User: The target is an SMI1/KNR4 family protein.

Target sequence: MNLENLELLFSIFHDGGVEDIRGTVDGIECTIDIMYLAELIKPQFRGIIVKLIYPAEMFLEDVDTSEIIRDFKELNKLDIEILKTHISEENVKVFCSINGGQSFGYLNVKASEIYIYDPERNPISLEGLKEICNHYWDDFSKRSR

Starting binder sequence: QKVKIERRTVASEEEAYRIARELSEKAPVTVKQMQHGNGVRRVFVLFSNGSPIPELVVLQIAQ

A model of the two together, with the target as the first chain:
Amino acid sequence: MNLENLELLFSIFHDGGVEDIRGTVDGIECTIDIMYLAELIKPQFRGIIVKLIYPAEMFLEDVDTSEIIRDFKELNKLDIEILKTHISEENVKVFCSINGGQSFGYLNVKASEIYIYDPERNPISLEGLKEICNHYWDDFSKRSR
Amino acid sequence: QKVKIERRTVASEEEAYRIARELSEKAPVTVKQMQHGNGVRRVFVLFSNGSPIPELVVLQIAQ
Repeated sequence: MNLENLELLFSIFHDGGVEDIRGTVDGIECTIDIMYLAELIKPQFRGIIVKLIYPAEMFLEDVDTSEIIRDFKELNKLDIEILKTHISEENVKVFCSINGGQSFGYLNVKASEIYIYDPERNPISLEGLKEICNHYWDDFSKRSR
Repeated sequence: QKVKIERRTVASEEEAYRIARELSEKAPVTVKQMQHGNGVRRVFVLFSNGSPIPELVVLQIAQ
């Protein structure tokens, strides 16, 4: 159940930057820098906050070097941008560019529960976010033909 | 299990999107420019052929 919701969430975050990854008392938080989506909630918003409840994981596998990066301070230096999300084994795997496409990797994500917040910490439902995302891409497709 | 990445340098953004358009006419693709880059501009053409193994062309715009 949570794997499908995590896959959906990170698929919604297509083109988003993963920033400010940090530990909390009960999990892992990060900010998805994704202005085109966040501004549909409120014009001043530039990102969306994601909270992953323990047991939870977030780590990167570099596809070129096979290096595993688990340290959040190191992850936060990598300028990670989301390209494509899928489920593999027991993890959600988020294929990402690193440092503007200098290299690529898989961000591996696991959580028992997920919570989503706007930058003012108001909760957002996954279903509501999905609807906003679907509306945006339908409009974008019509304008970009 | 290897990611298939082809890297090419192009002279301009216009050339990058021309190549991306040509590729999109031959296969289902997603075309995007890096939103969070470090000054070097790149256009990614990500192929959508249902494979779990990503395949893409990276078009780096010469500075």

All structures and binding outcomes discussed here are computed predictions, not measurements.

Does the binder gain or lose affinity with H36D?

Advisor: It gains a great deal of predicted affinity and becomes the best design so far. The starting binder has no reliable placement on the target. Now Asp36, on the binder's second strand, rests against the target's Asn99 and Gln102 and hydrogen-bonds to the latter. A short carboxylate plausibly suits these amide side chains better than a histidine ring.

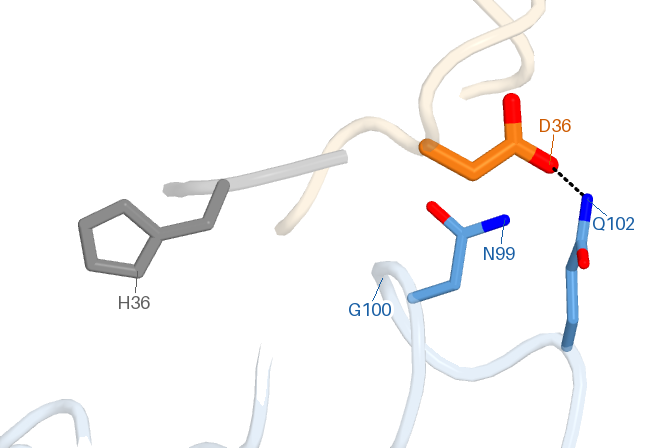
H36D near target Asn99, Gly100 and Gln102, with the old binder overlaid on the new pose, the old side chain gray, the new orange and target residues blue. Throughout, dashed lines are the polar contacts of just the one model drawn; the text goes by what most predictions agree on, which may be fewer bonds.

User: Would Q1M with P54V make a stronger or weaker binder?

Advisor: A much weaker one, by prediction. In the binder's loops, Gln1 hydrogen-bonds to target His86 and touches Tyr106, while Pro54 lies against target Phe95 and Tyr106. With both replaced, no dependable pose remains. Losing either the polar amide or the rigid ring could be responsible.

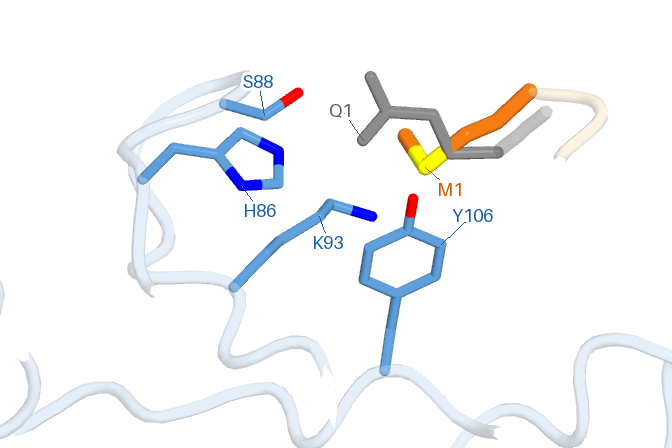
Q1M beside target His86, Ser88, Lys93 and Tyr106.

User: Would K2E with P54A loosen the binder's grip?

Advisor: Yes, its modelled grip loosens sharply, and its placement becomes uncertain. The binder's loop residue Lys2 only grazes target Tyr106, so removing Pro54 from its aromatic neighbours is the likelier cause, although the charge reversal could also matter.

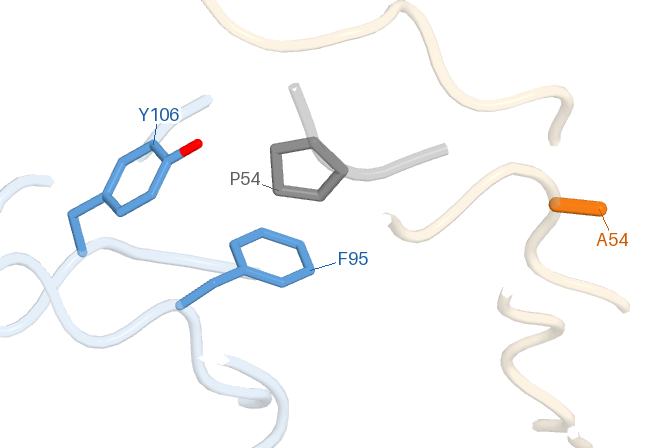
P54A near target Phe95 and Tyr106, with the variant overlaid on the earlier pose.

User: Is S51D likely to harm binding?

Advisor: No, it is predicted to be neutral and is not kept. This binder loop position hydrogen-bonds to target Lys84 through its backbone, which serine and aspartate both supply.

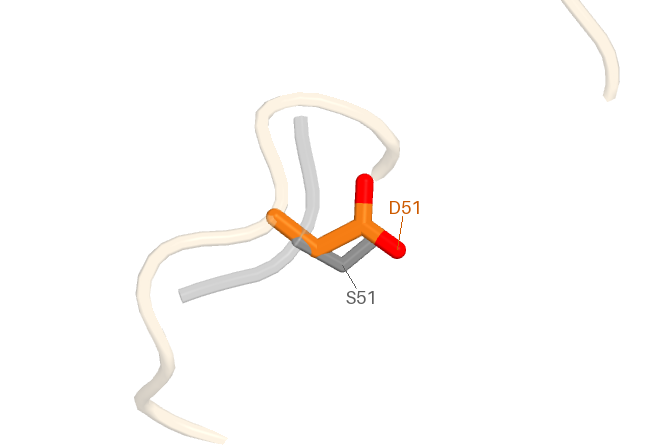
S51D, with no target residue near enough to draw.

User: Does affinity rise or fall with D36S and F44Y?

Advisor: Predicted affinity falls. Binder Ser36 still touches target Asn99 but loses Gln102 and its hydrogen bond. On the binder's third strand, Phe44 sits against target Ser97, Gly101 and Phe104; tyrosine gives up Ser97 and adds hydrogen bonds to the Gly100 and Gly101 backbone. Either change could account for the net loss.

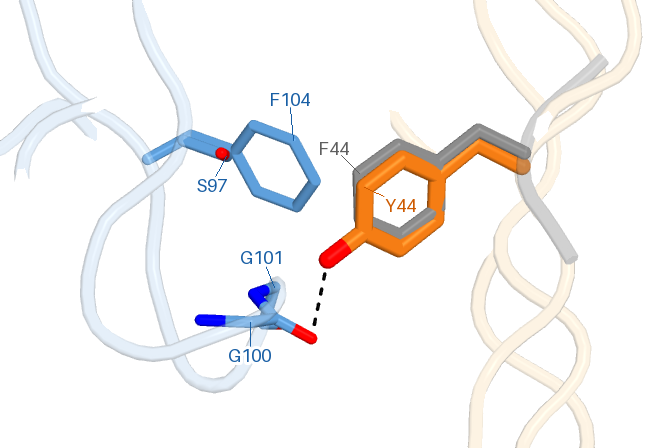
F44Y among target Ser97, Gly100, Gly101 and Phe104.

User: Is the L56A design stronger or weaker?

Advisor: Far weaker in the prediction, with no trustworthy pose. Leu56, on the binder's fourth strand, nestles against target Phe95 and Phe104. Alanine is probably too small to cover those hydrophobic rings.

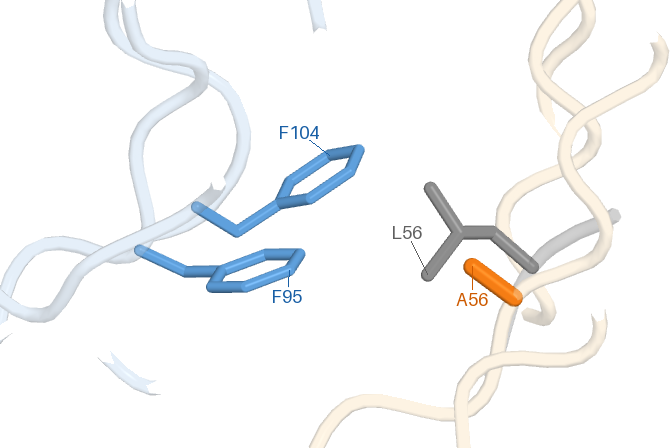
L56A beside target Phe95 and Phe104.

User: Would V3P cost the binder any grip?

Advisor: No, its predicted grip tightens, and V3P joins H36D in the best design so far. In this binder loop, proline keeps valine's contacts with target Val63 and Phe95 and also reaches Tyr106. Binder Gln1 gains a backbone hydrogen bond to that tyrosine, suggesting that proline steadies the chain's end against the target.

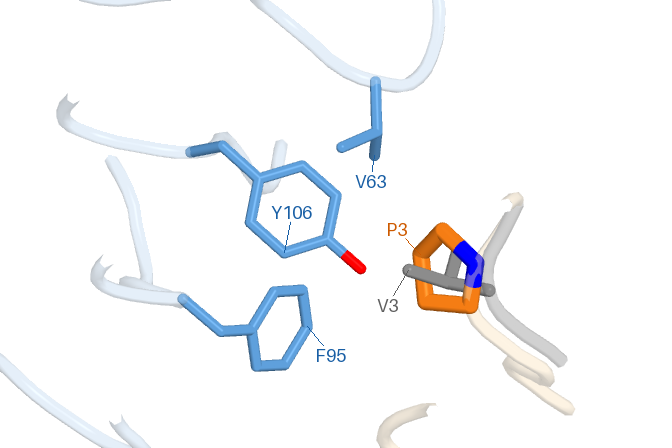
V3P with target Val63, Phe95 and Tyr106.

User: Is F44S likely to be harmful?

Advisor: No, binding is expected to stay about level, and Phe44 is retained. Serine gives up the ring's contacts with target Leu83, Ser97, Gly101 and Phe104. Other contacts shift, perhaps compensating: binder Met34 moves from target Glu81 to Ser97, and binder Asp36 and Gly37 gain contacts with target Asn99, though binder Lys32 stops pressing against target Asp15.

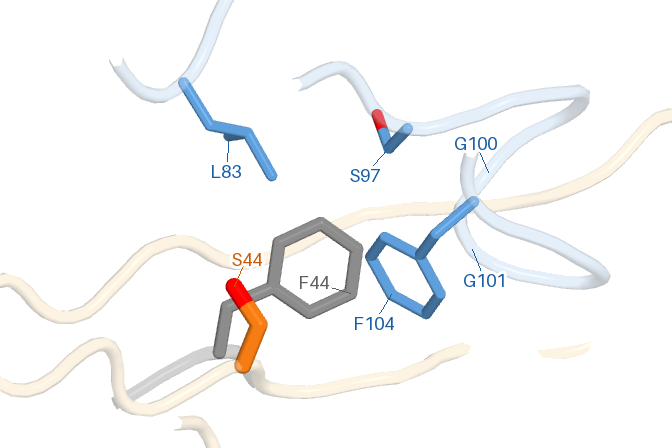
F44S among target Leu83, Ser97, Gly101 and Phe104.

User: Do L23I and S48D together gain or lose affinity?

Advisor: They gain predicted affinity, and both enter the best design so far. Neither binder position, 23 in the helix or 48 in a loop, touches the target consistently before or after. The contacts do not explain the gain, and neither change can be credited alone.

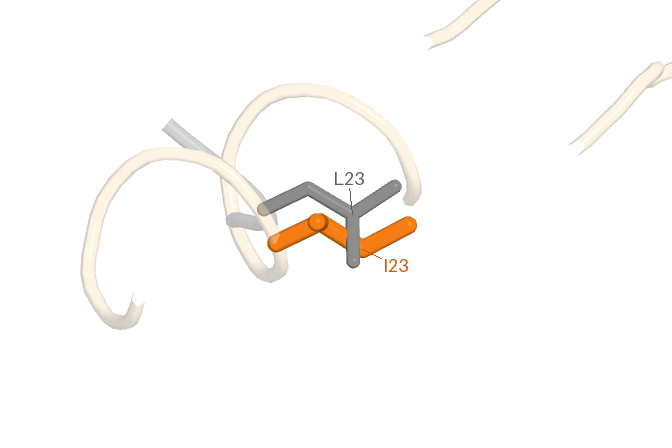
L23I, with no target residue within drawing distance.

User: Would you call the I53Y design stronger or weaker?

Advisor: Weaker, as modelled. Either side chain at this binder loop position merely brushes target Lys84, but neighbouring binder Pro54 loses contact with target Tyr106. The bulkier tyrosine may disturb how the loop sits.

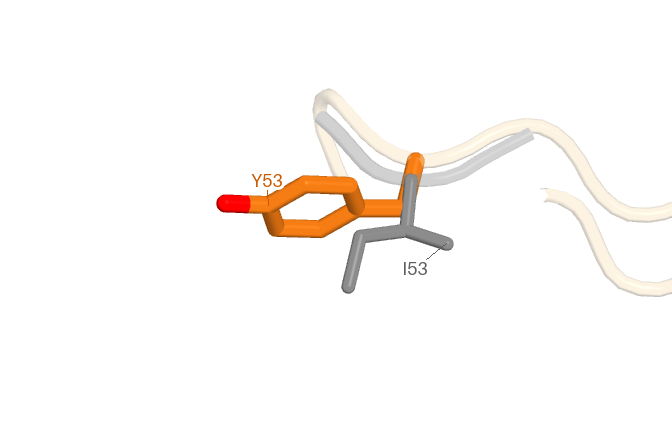
I53Y, with no target residue close enough to show.

User: Does L46I loosen the grip?

Advisor: No, the computed grip is about the same, and the change is not adopted. Leu46, on the binder's third strand, leans on target Leu83. Isoleucine only skims it, so a lighter hydrophobic contact seems tolerable here.

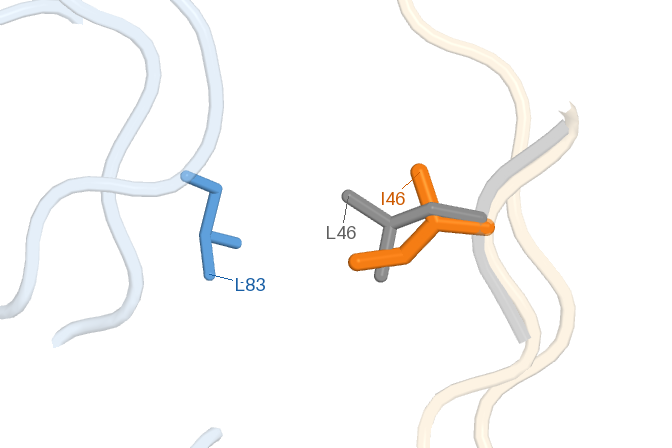
L46I beside target Leu83.

User: Are R7L and L56Q together likely to hurt binding?

Advisor: Yes, the predicted harm is severe, leaving no reliable pose. Arg7, on the binder's first strand, forms a salt bridge with target Asp64, hydrogen-bonds to the Gly101 backbone and lies against Phe104. Leucine cannot make those polar bonds, while glutamine at binder position 56 brings a polar group to an aromatic patch. Both could contribute.

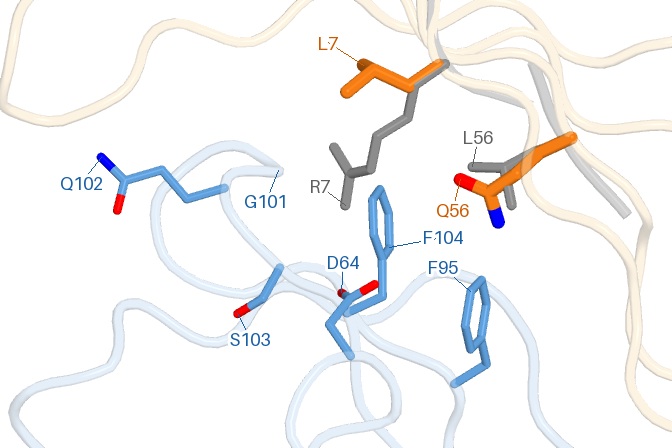
R7L and L56Q overlaid on the earlier pose, near target Asp64, Phe95, Gly101 and Phe104.

User: Does D36E raise or lower affinity?

Advisor: It lowers predicted affinity. Binder Glu36 keeps the charge but makes only glancing contact with target Asn99 and Gln102, and the hydrogen bond disappears. The side chain's length appears to matter here.

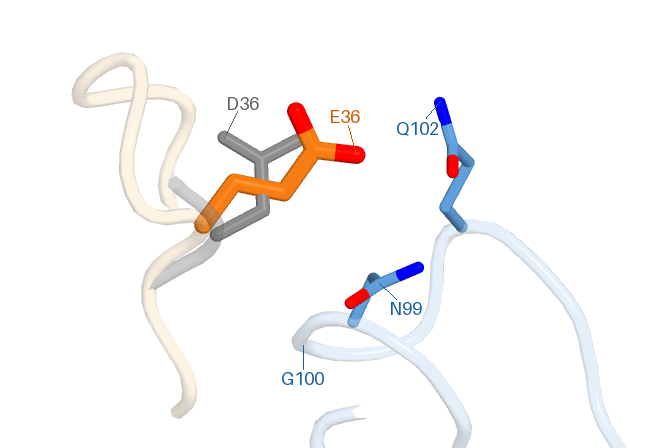
D36E near target Asn99, Gly100 and Gln102.

User: Is binding stronger or weaker with R7S and F44L?

Advisor: Neither; it is predicted to be comparable, and the pair is not kept. Binder Ser7 loses all of arginine's steady contacts, and binder Leu44 retains only target Phe104, while binder Met34 picks up target Ser97. The salt bridge to target Asp64 therefore seems dispensable, at least in this combination.

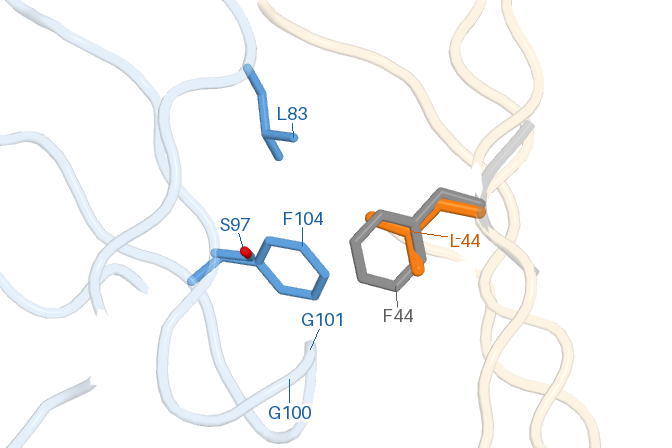
F44L among target Leu83, Ser97, Gly101 and Phe104.

User: Would the binder lose grip with D36L and F44Y?

Advisor: Yes, its predicted grip drops steeply, and no convincing pose emerges. Leucine cannot replace aspartate's hydrogen bond to target Gln102. Since F44Y with serine at binder position 36 does less damage, leucine is the suspect, but those designs also differ elsewhere and tyrosine is not tested alone.

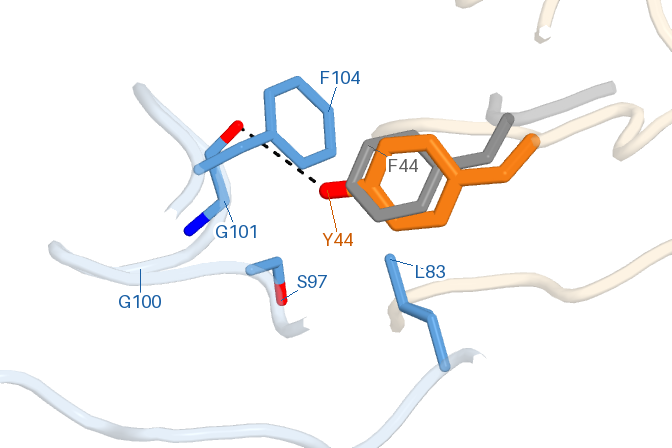
F44Y beside target Leu83, Ser97, Gly101 and Phe104.

User: Is R7L with K32N likely to be harmful?

Advisor: Yes, it is expected to be very harmful. Lys32, on the binder's second strand, forms salt bridges with target Asp15 and Glu81 and touches Leu83. Asparagine manages only a hydrogen bond to Asp15. Binder Leu7 makes no lasting contact, though binder Met34 gains target Ser97. Because R7S is tolerated alongside F44L, the cause may be losing Lys32, losing both positive charges, or introducing leucine at position 7.

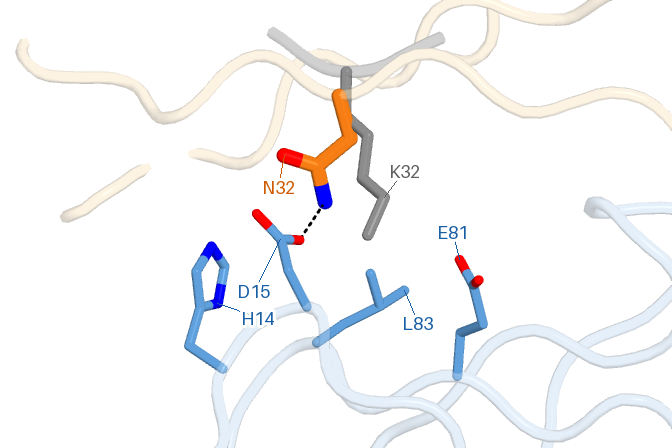
K32N near target His14, Asp15, Glu81 and Leu83.

User: Which design is best overall?

Advisor: The one carrying V3P, L23I, H36D and S48D. It has a confidently modelled interface and is predicted to bind far better than the start.

Its sequence: QKPKIERRTVASEEEAYRIAREISEKAPVTVKQMQDGNGVRRVFVLFDNGSPIPELVVLQIAQ

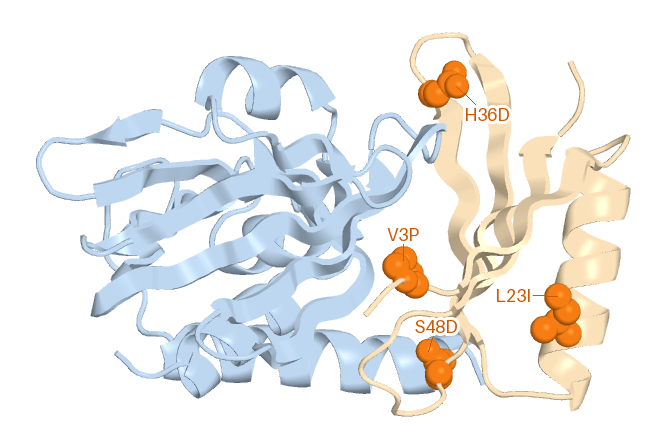
The whole final complex, with the target pale blue, the binder pale orange and side chains that differ from the start as orange spheres.

User: What does this target want from a binder?

Advisor: The predictions favor a short hydrogen-bond acceptor, aspartate, at binder position 36, facing target Asn99 and Gln102. They also favor hydrophobic cover for the target's aromatic rings: binder Leu56 against target Phe95 and Phe104, and binder Pro3 and probably Pro54 against target Phe95 and Tyr106. Binder Ile5 and Val58 add to that cover but are untested.

Positive side chains at binder positions 32 and 7 complement the target's Asp15, Glu81 and Asp64, although the evidence comes from paired changes and Arg7 can be spared in one. Binder Ile23 and Asp48 help as a pair for unclear reasons, while positions 44, 46 and 51 allow some variation.

The predictions argue against lengthening the binder's Asp36 or making it hydrophobic, shrinking Leu56 or making it polar, replacing Pro54, placing tyrosine at position 53, and removing the charges at 7 and 32 together.